The binder covers a surface of the target where strands bearing exposed nonpolar side chains are bordered by charged loops and helices. The target is a DUF3037 domain-containing protein from Flavobacteriaceae, and the binder is a 65-residue minibinder with two helices joined by a loop. All structures and effects on binding described here are computed predictions, not laboratory measurements.

Target sequence: MQDKVVYEYAVIRVVPKIEREEFVNIGLILFSKRKRFIKFDYIIHEEKIKGFCNDFDIEQLEQNLQSFAKICSGTKDGGPIAQLEADEKFRWITAIKSSSIQSSRPHPGFSDDLEKTFARLYDELVK

Starting binder sequence: NSEESEEIQERQEKELLAEAASLYDKIYDKFLKEGLSLSGKKMAEAVDELADELQKKLKEIEEAN

Modelled complex:
Amino acid sequence: MQDKVVYEYAVIRVVPKIEREEFVNIGLILFSKRKRFIKFDYIIHEEKIKGFCNDFDIEQLEQNLQSFAKICSGTKDGGPIAQLEADEKFRWITAIKSSSIQSSRPHPGFSDDLEKTFARLYDELVK
Amino acid sequence: NSEESEEIQERQEKELLAEAASLYDKIYDKFLKEGLSLSGKKMAEAVDELADELQKKLKEIEEAN
Repeated sequence: MQDKVVYEYAVIRVVPKIEREEFVNIGLILFSKRKRFIKFDYIIHEEKIKGFCNDFDIEQLEQNLQSFAKICSGTKDGGPIAQLEADEKFRWITAIKSSSIQSSRPHPGFSDDLEKTFARLYDELVK
Repeated sequence: NSEESEEIQERQEKELLAEAASLYDKIYDKFLKEGLSLSGKKMAEAVDELADELQKKLKEIEEAN
């Protein structure tokens, strides 16, 4: 197997009603500087979110998450942030604080297969 | 034996990771309490230094086992 590298991950959360201080995990972002790796994926748990806030704007949430996906994939239609280096993307996304989308703090880990690590964390923490 | 060596290495890596998690939290707490930018150059430098040290310690564990 390959040498293990340090990575960081964070969980992306939706906050349906900020005054209740409740959240639902909906996405994962993972970054390794040594491998120049960044990956983001999400799943909108609509029934859970509606359970906290029946009139929550799911469409707006999906548009915002699609923007994060474009940033991390680096496509030209992702805007100026999508043209940044992987570490800048990770720090920008994980520093986001809005009324409805928040990030956990980054957490370190060690991995010899970042795609496998992403899939395992996504299954455990987001799905 | 190689099974015992693998178990020792896994335990040492787990202990290193627990220490790393604590150090990450201390860095974030420091920056938040001091009003320093979490997305700025100083934050990136502090985290990069920690990540480099963790990578070095991880290699030392591998070489010792």

In the starting design, the binder's first helix lays Leu16, Leu17 and Tyr24 along the target's Pro108 to Phe110 segment. Its Glu13 forms a salt bridge with target Lys4, while Asp25, Tyr28 and Asp29 meet target Arg105. On the second helix, Val47 lies against target Arg91, Gln55 hydrogen bonds to the target backbone at Lys4 and Val6, and Leu58 contacts target Lys4 and Phe110.

With Ala20Phe, in the first helix, predicted binding goes up. The alanine only grazes target Pro108, and the phenylalanine makes no steady target contact, but binder Ala21 now rests against Pro108 and binder Leu54 against target Val6 and Phe110. The ring may therefore act indirectly, filling space between the helices and adjusting how they sit on the target. The substitution is carried forward.

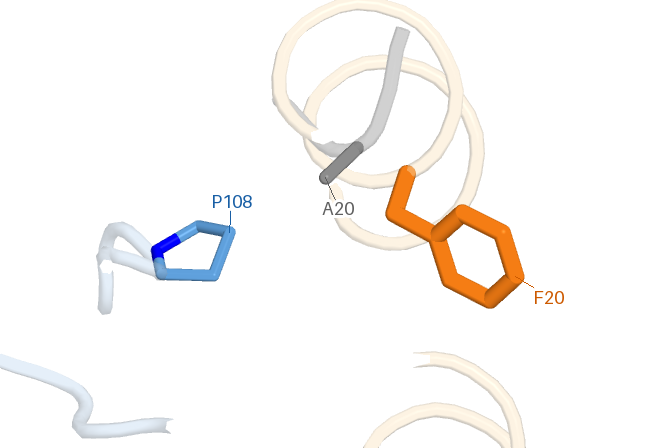
Ala20Phe near target Pro108, with the old side chain in gray, the new one in orange and target residues in blue. Each close-up shows one of several predicted models, with close polar atoms joined by dashes; the text counts only contacts that most of the models share.

With Ser39Asn, in the connecting loop, the binder is expected to bind about as tightly as the best design so far. Serine brushes target Arg91 and Ala95, whereas asparagine sits more firmly against Ala95. Elsewhere, binder Glu62 approaches the like charge of target Asp3. This exchange of small polar side chains appears to offer no net advantage, and Ser39 stays.

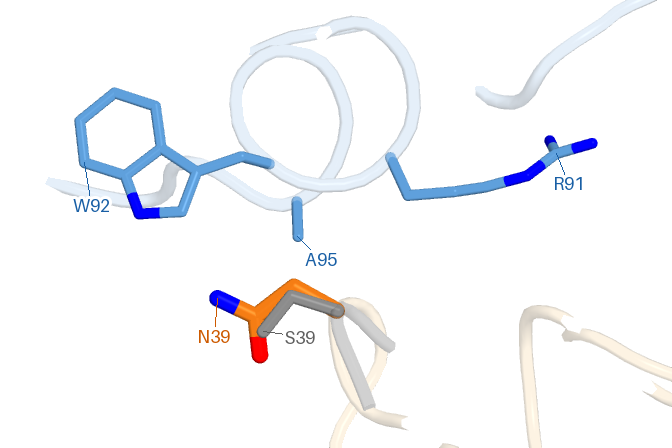
Ser39Asn with target Arg91, Trp92 and Ala95.

Swapping in Ala44Ile, on the second helix, yields a stronger predicted binder. Alanine has no lasting contact with the target, but isoleucine reaches target Glu88 and Arg91, whose side chains probably offer nonpolar surface below their charged tips. Arg91 also gains a hydrogen bond from binder Tyr28 and closer contact with binder Ser39. Ile44 joins Phe20 in the best design so far.

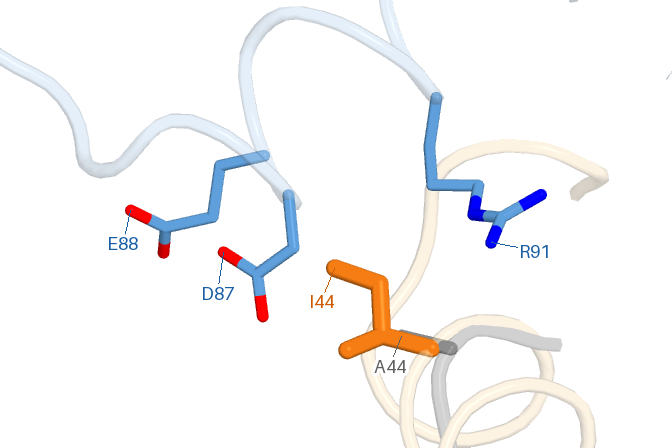
Ala44Ile with target Asp87, Glu88 and Arg91.

In the Leu32Lys + Leu54His mutant, predicted binding goes down sharply. Beforehand, Leu32 of the first helix lightly touches target Lys97 and Arg105, and Leu54 of the second covers target Val6 and Phe110. The mutant cannot be placed reliably on the target, so its contacts are unknown. A positive charge near basic residues and a polar ring on a nonpolar patch are both plausible causes. Neither substitution is kept.

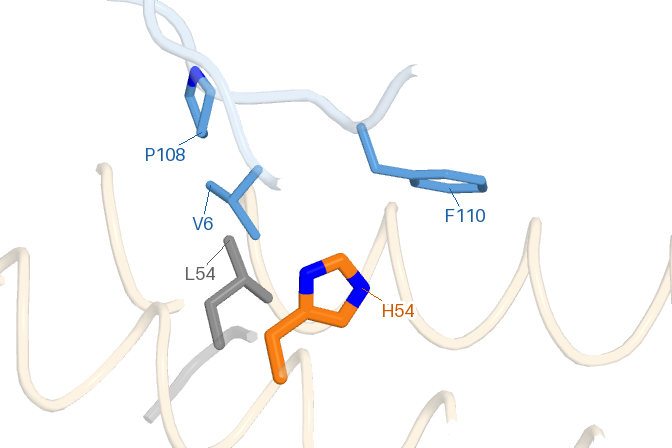
Leu54His with target Val6, Pro108 and Phe110.

With Glu62Asp, near the end of the second helix, the binder is expected to hold about as tightly. Glutamate lies against target Gln2, and the shorter aspartate has no steady partner. That peripheral contact seems to contribute little, and Glu62 is retained.

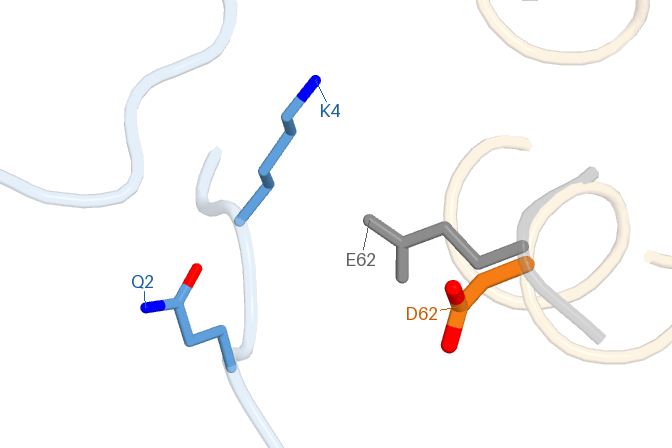
Glu62Asp with target Gln2 and Lys4.

Introducing Leu58Glu into the second helix leaves a far weaker predicted binder. Leucine contacts target Lys4 and Phe110, while glutamate keeps only Phe110. Binder Asp25 loses a backbone hydrogen bond with target Arg105, and binder Ser39 and Ile44 part from target Arg91 and Glu88, respectively. New contacts, including a salt bridge from binder Asp48 to Arg91, do not compensate. A likely cause is the cost of stripping water from a carboxylate to set it against an aromatic ring. Leu58 stays.

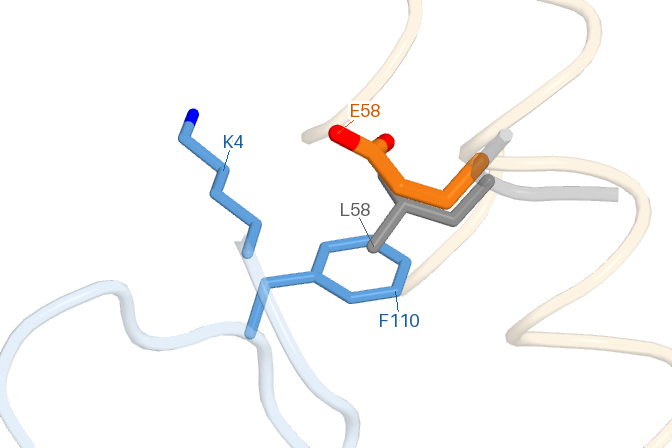
Leu58Glu with target Lys4 and Phe110.

After Asp52Glu, also in the second helix, predicted binding stays put. Aspartate forms a salt bridge with target Lys33, which the longer glutamate does not maintain. The bridge may be worth little, as is common where water competes for the charges. The substitution is not adopted.

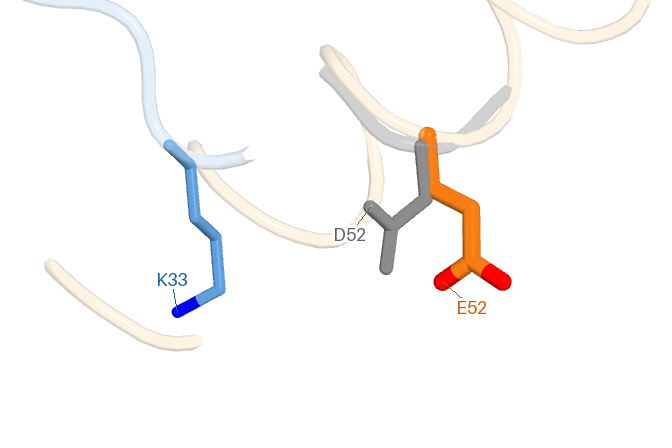
Asp52Glu with target Lys33.

With Val47Met + Asp48Asn, at adjacent positions of the second helix, the binder is expected to bind more tightly. Methionine lies against target Arg91, as valine does. Asparagine keeps the aspartate's contact with target Lys33 and replaces a like-charge encounter with target Asp87 by a hydrogen bond. Binder Leu38 also settles against target Ala95, although binder Tyr24, Asp25 and Tyr28 lose hydrogen bonds to the target. Relief of repulsion is an attractive explanation, but neither substitution is tested alone. Both are carried forward.

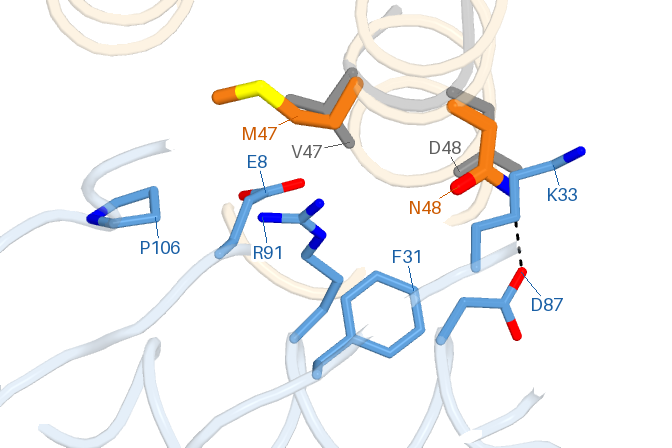
Val47Met + Asp48Asn with target Glu8, Phe31, Lys33, Asp87, Arg91 and Pro106.

Swapping in Asp29Val, on the first helix, gives a weaker predicted binder. Aspartate forms a salt bridge with target Arg105, and valine finds no steady contact to replace it. This charge pair appears to matter more than the one at target Lys33, and Asp29 is retained.

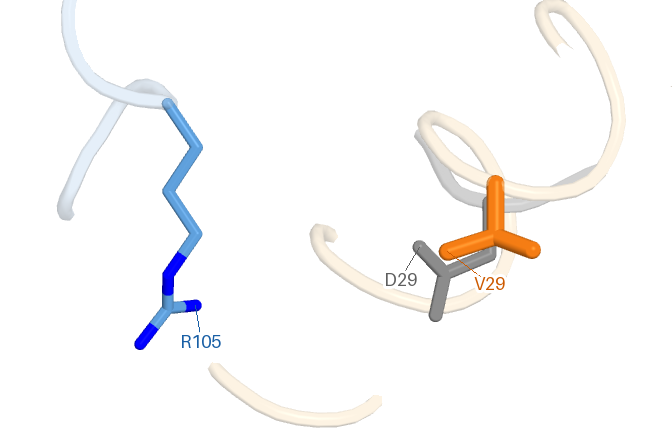
Asp29Val with target Arg105.

For Gln9Val, early in the first helix, computed binding remains about level. Glutamine only skims target Met1, and valine has no persistent contact, so there is probably little to gain or lose here. The design keeps Gln9.

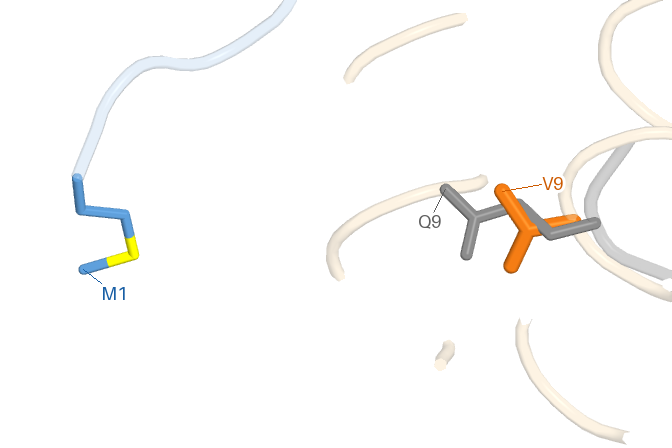
Gln9Val with target Met1.

With Leu17His, in the first helix, the binder is expected to bind about as tightly as before. Leucine spans target Pro108, Gly109 and Phe110. Histidine still lies against Pro108 and Phe110 and adds a hydrogen bond to the Pro108 backbone, which may offset its greater polarity. Leu17 remains in place.

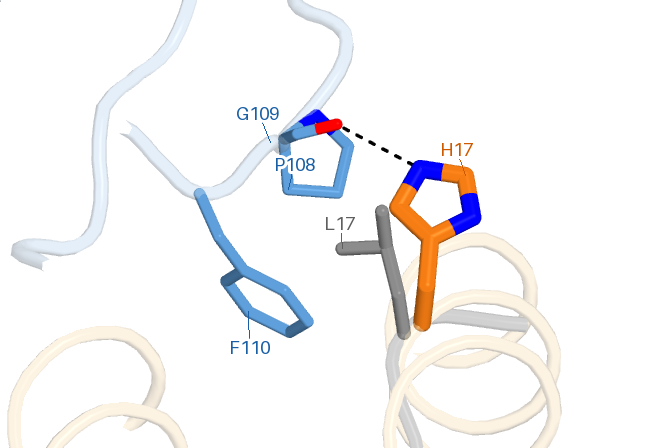
Leu17His with target Pro108, Gly109 and Phe110.

Introducing Leu32Asn + Ser39Tyr produces a far weaker predicted binder. In the best design so far, Leu32 grazes target Arg105 and Ser39 sits against target Arg91. No dependable arrangement of the mutant complex emerges, so contacts cannot explain the loss. Asparagine could destabilize the first helix, or tyrosine could be too bulky for a loop site that accepts serine and asparagine. Both substitutions are discarded.

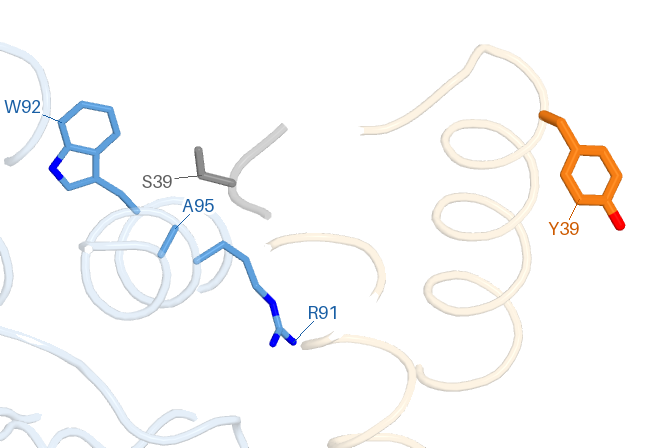
Ser39Tyr, superimposed on the earlier design's pose, with target Arg91, Trp92 and Ala95.

In the Ile44Thr mutant, predicted binding holds steady. Threonine contacts target Asp87 in place of Glu88 and Arg91, and binder Ser39 also slips away from Arg91. Isoleucine and threonine are both branched and larger than the original alanine, so reaching this target helix may matter more than being strictly nonpolar. Ile44 is kept.

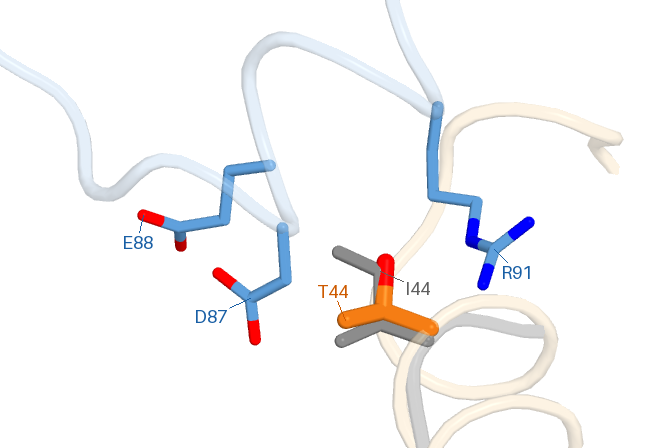
Ile44Thr with target Asp87, Glu88 and Arg91.

With Leu38Ala + Leu54Met, the binder is expected to bind much less tightly. In the loop, alanine gives up the leucine's contact with target Ala95, and neighboring Ser39 loses target Arg91. Methionine keeps target Val6 and Phe110 and adds Pro108, while binder Tyr24 regains a hydrogen bond to target Glu8. The lost contacts suggest a loosened loop, but a poor fit of methionine cannot be excluded. Both leucines stay.

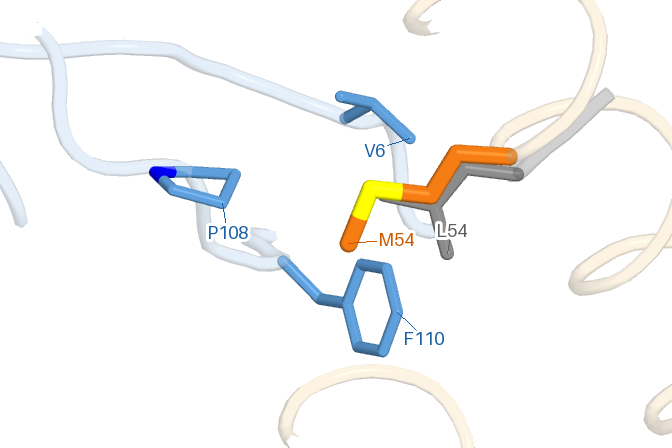
Leu54Met with target Val6, Pro108 and Phe110.

Swapping in Leu54Phe + Glu62Val gives a mutant predicted to bind much like the best design so far. Phe54 only brushes target Val6 and leaves Phe110, but binder Phe20 now covers Val6, Pro108 and Phe110, possibly taking over the leucine's role. Valine, like the glutamate it replaces, merely skims the target's N-terminus. Binder Glu13 loses contact with Phe110, and binder Leu38 with target Ala95, so that loop contact alone does not seem essential. The pair is not adopted.

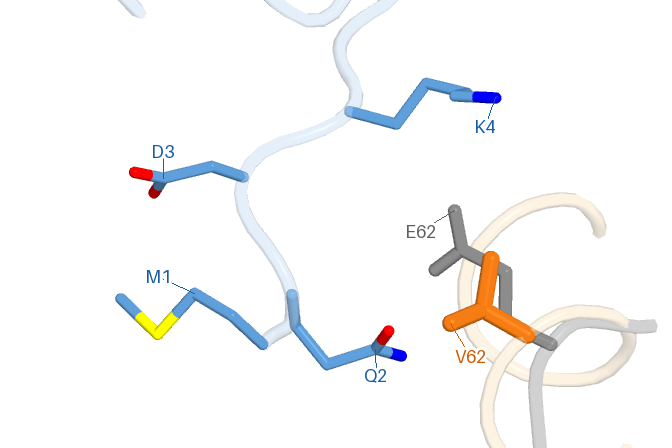
Glu62Val with target Met1, Gln2, Asp3 and Lys4.

After Gln55His, in the second helix, modelled binding stays about the same. Glutamine hydrogen bonds to the backbone of target Lys4 and Val6 and lies against Val5, Val6 and Arg34. Histidine engages only Arg34, to which it hydrogen bonds, while binder Lys59 picks up the Lys4 backbone. The new bonds plausibly substitute for the old, and Gln55 is retained.

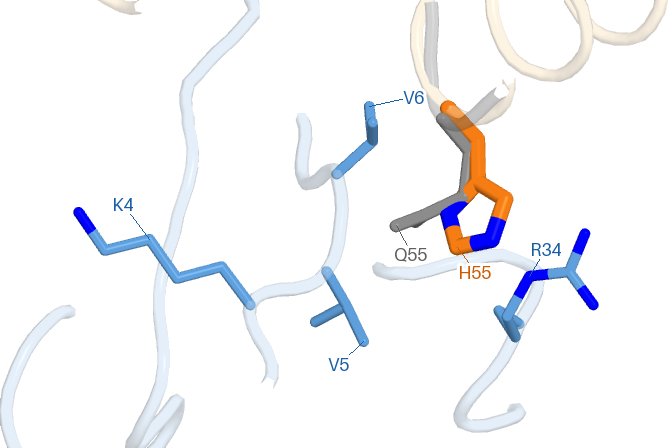
Gln55His with target Lys4, Val5, Val6 and Arg34.

With Glu63Asp, near its C-terminus, the binder is expected to bind about as tightly. Neither side chain has a steady contact with the target, and the charge is conserved, which probably explains the indifference. Glu63 stays.

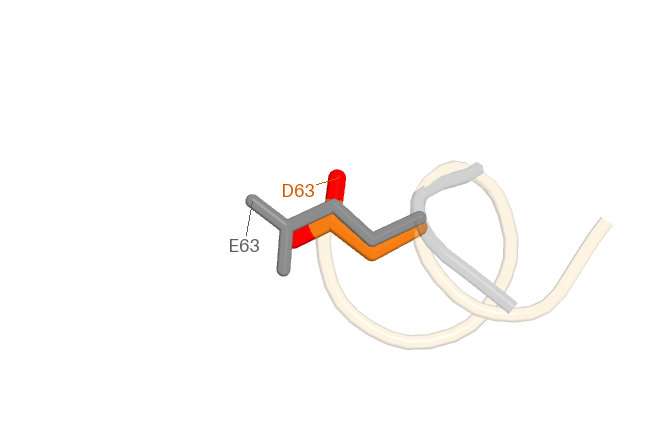
Glu63Asp, with no target residue close enough to be drawn.

Introducing Leu17Tyr leaves a weaker predicted binder. Where leucine spans target Pro108, Gly109 and Phe110, tyrosine contacts only Pro108. Since histidine is tolerated here, the difficulty is more likely the size of tyrosine than a ring or a polar group as such. The substitution is dropped.

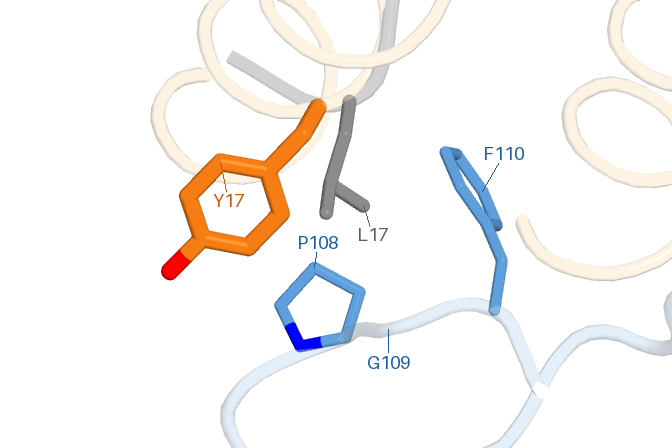
Leu17Tyr with target Pro108, Gly109 and Phe110.

For Glu62Gln, predicted binding stays put. Glutamate lightly touches target Gln2, Asp3 and Lys4, and glutamine remains in faint contact with Asp3 and Lys4. Together with the aspartate and valine mutants, this suggests that neither charge nor shape matters much at this edge of the interface. Glu62 is retained.

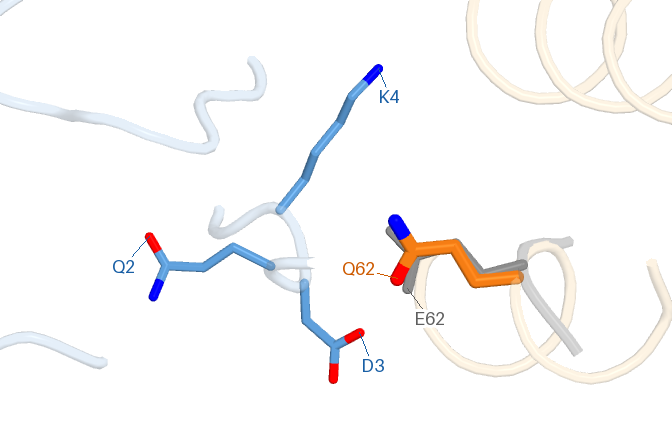
Glu62Gln with target Gln2, Asp3 and Lys4.

The best design overall carries Ala20Phe + Ala44Ile + Val47Met + Asp48Asn. It is predicted to bind far better than the starting design, and its interface is modelled with confidence.

Final binder sequence: NSEESEEIQERQEKELLAEFASLYDKIYDKFLKEGLSLSGKKMIEAMNELADELQKKLKEIEEAN

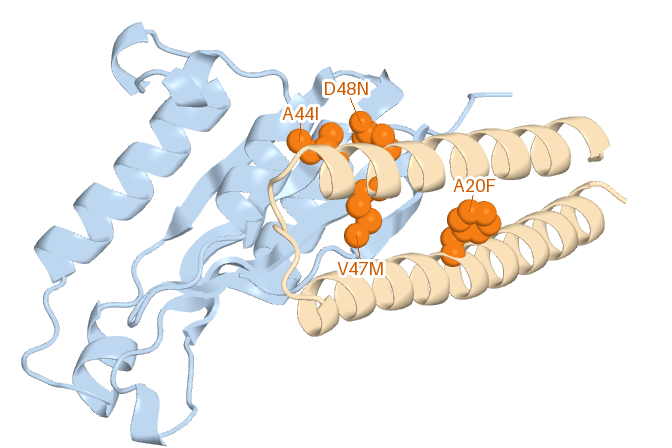
The final complex, with the target in pale blue, the binder in pale orange and side chains that differ from the start as orange spheres.

Taken together, the predictions favor a binder that covers target Val6, Pro108 and Phe110 with largely nonpolar side chains, supplied here by Leu16, Leu17, Ala21, Tyr24, Leu54 and Leu58, with Phe20 apparently in support. Along the target helix from Asp87 to Ala95, they favor a side chain larger than alanine at binder position 44, either isoleucine or threonine, and the combination of Met47 with a neutral Asn48 facing Asp87. Target Arg105 is met by binder Asp25, Tyr28 and Asp29, and the acid is preferred to valine at position 29. Binder position 55 accepts either glutamine or histidine as a hydrogen-bonding partner.

The predictions disfavor a carboxylate at binder position 58 and a ring as large as tyrosine at position 17. They also strongly disfavor Leu32Lys + Leu54His, Leu32Asn + Ser39Tyr and Leu38Ala + Leu54Met. Responsibility within those pairs is unresolved, so the cautious choice is leucine at positions 32, 38 and 54 and a small polar residue at position 39. Binder positions 9, 52, 62 and 63 make little predicted difference with the side chains tried.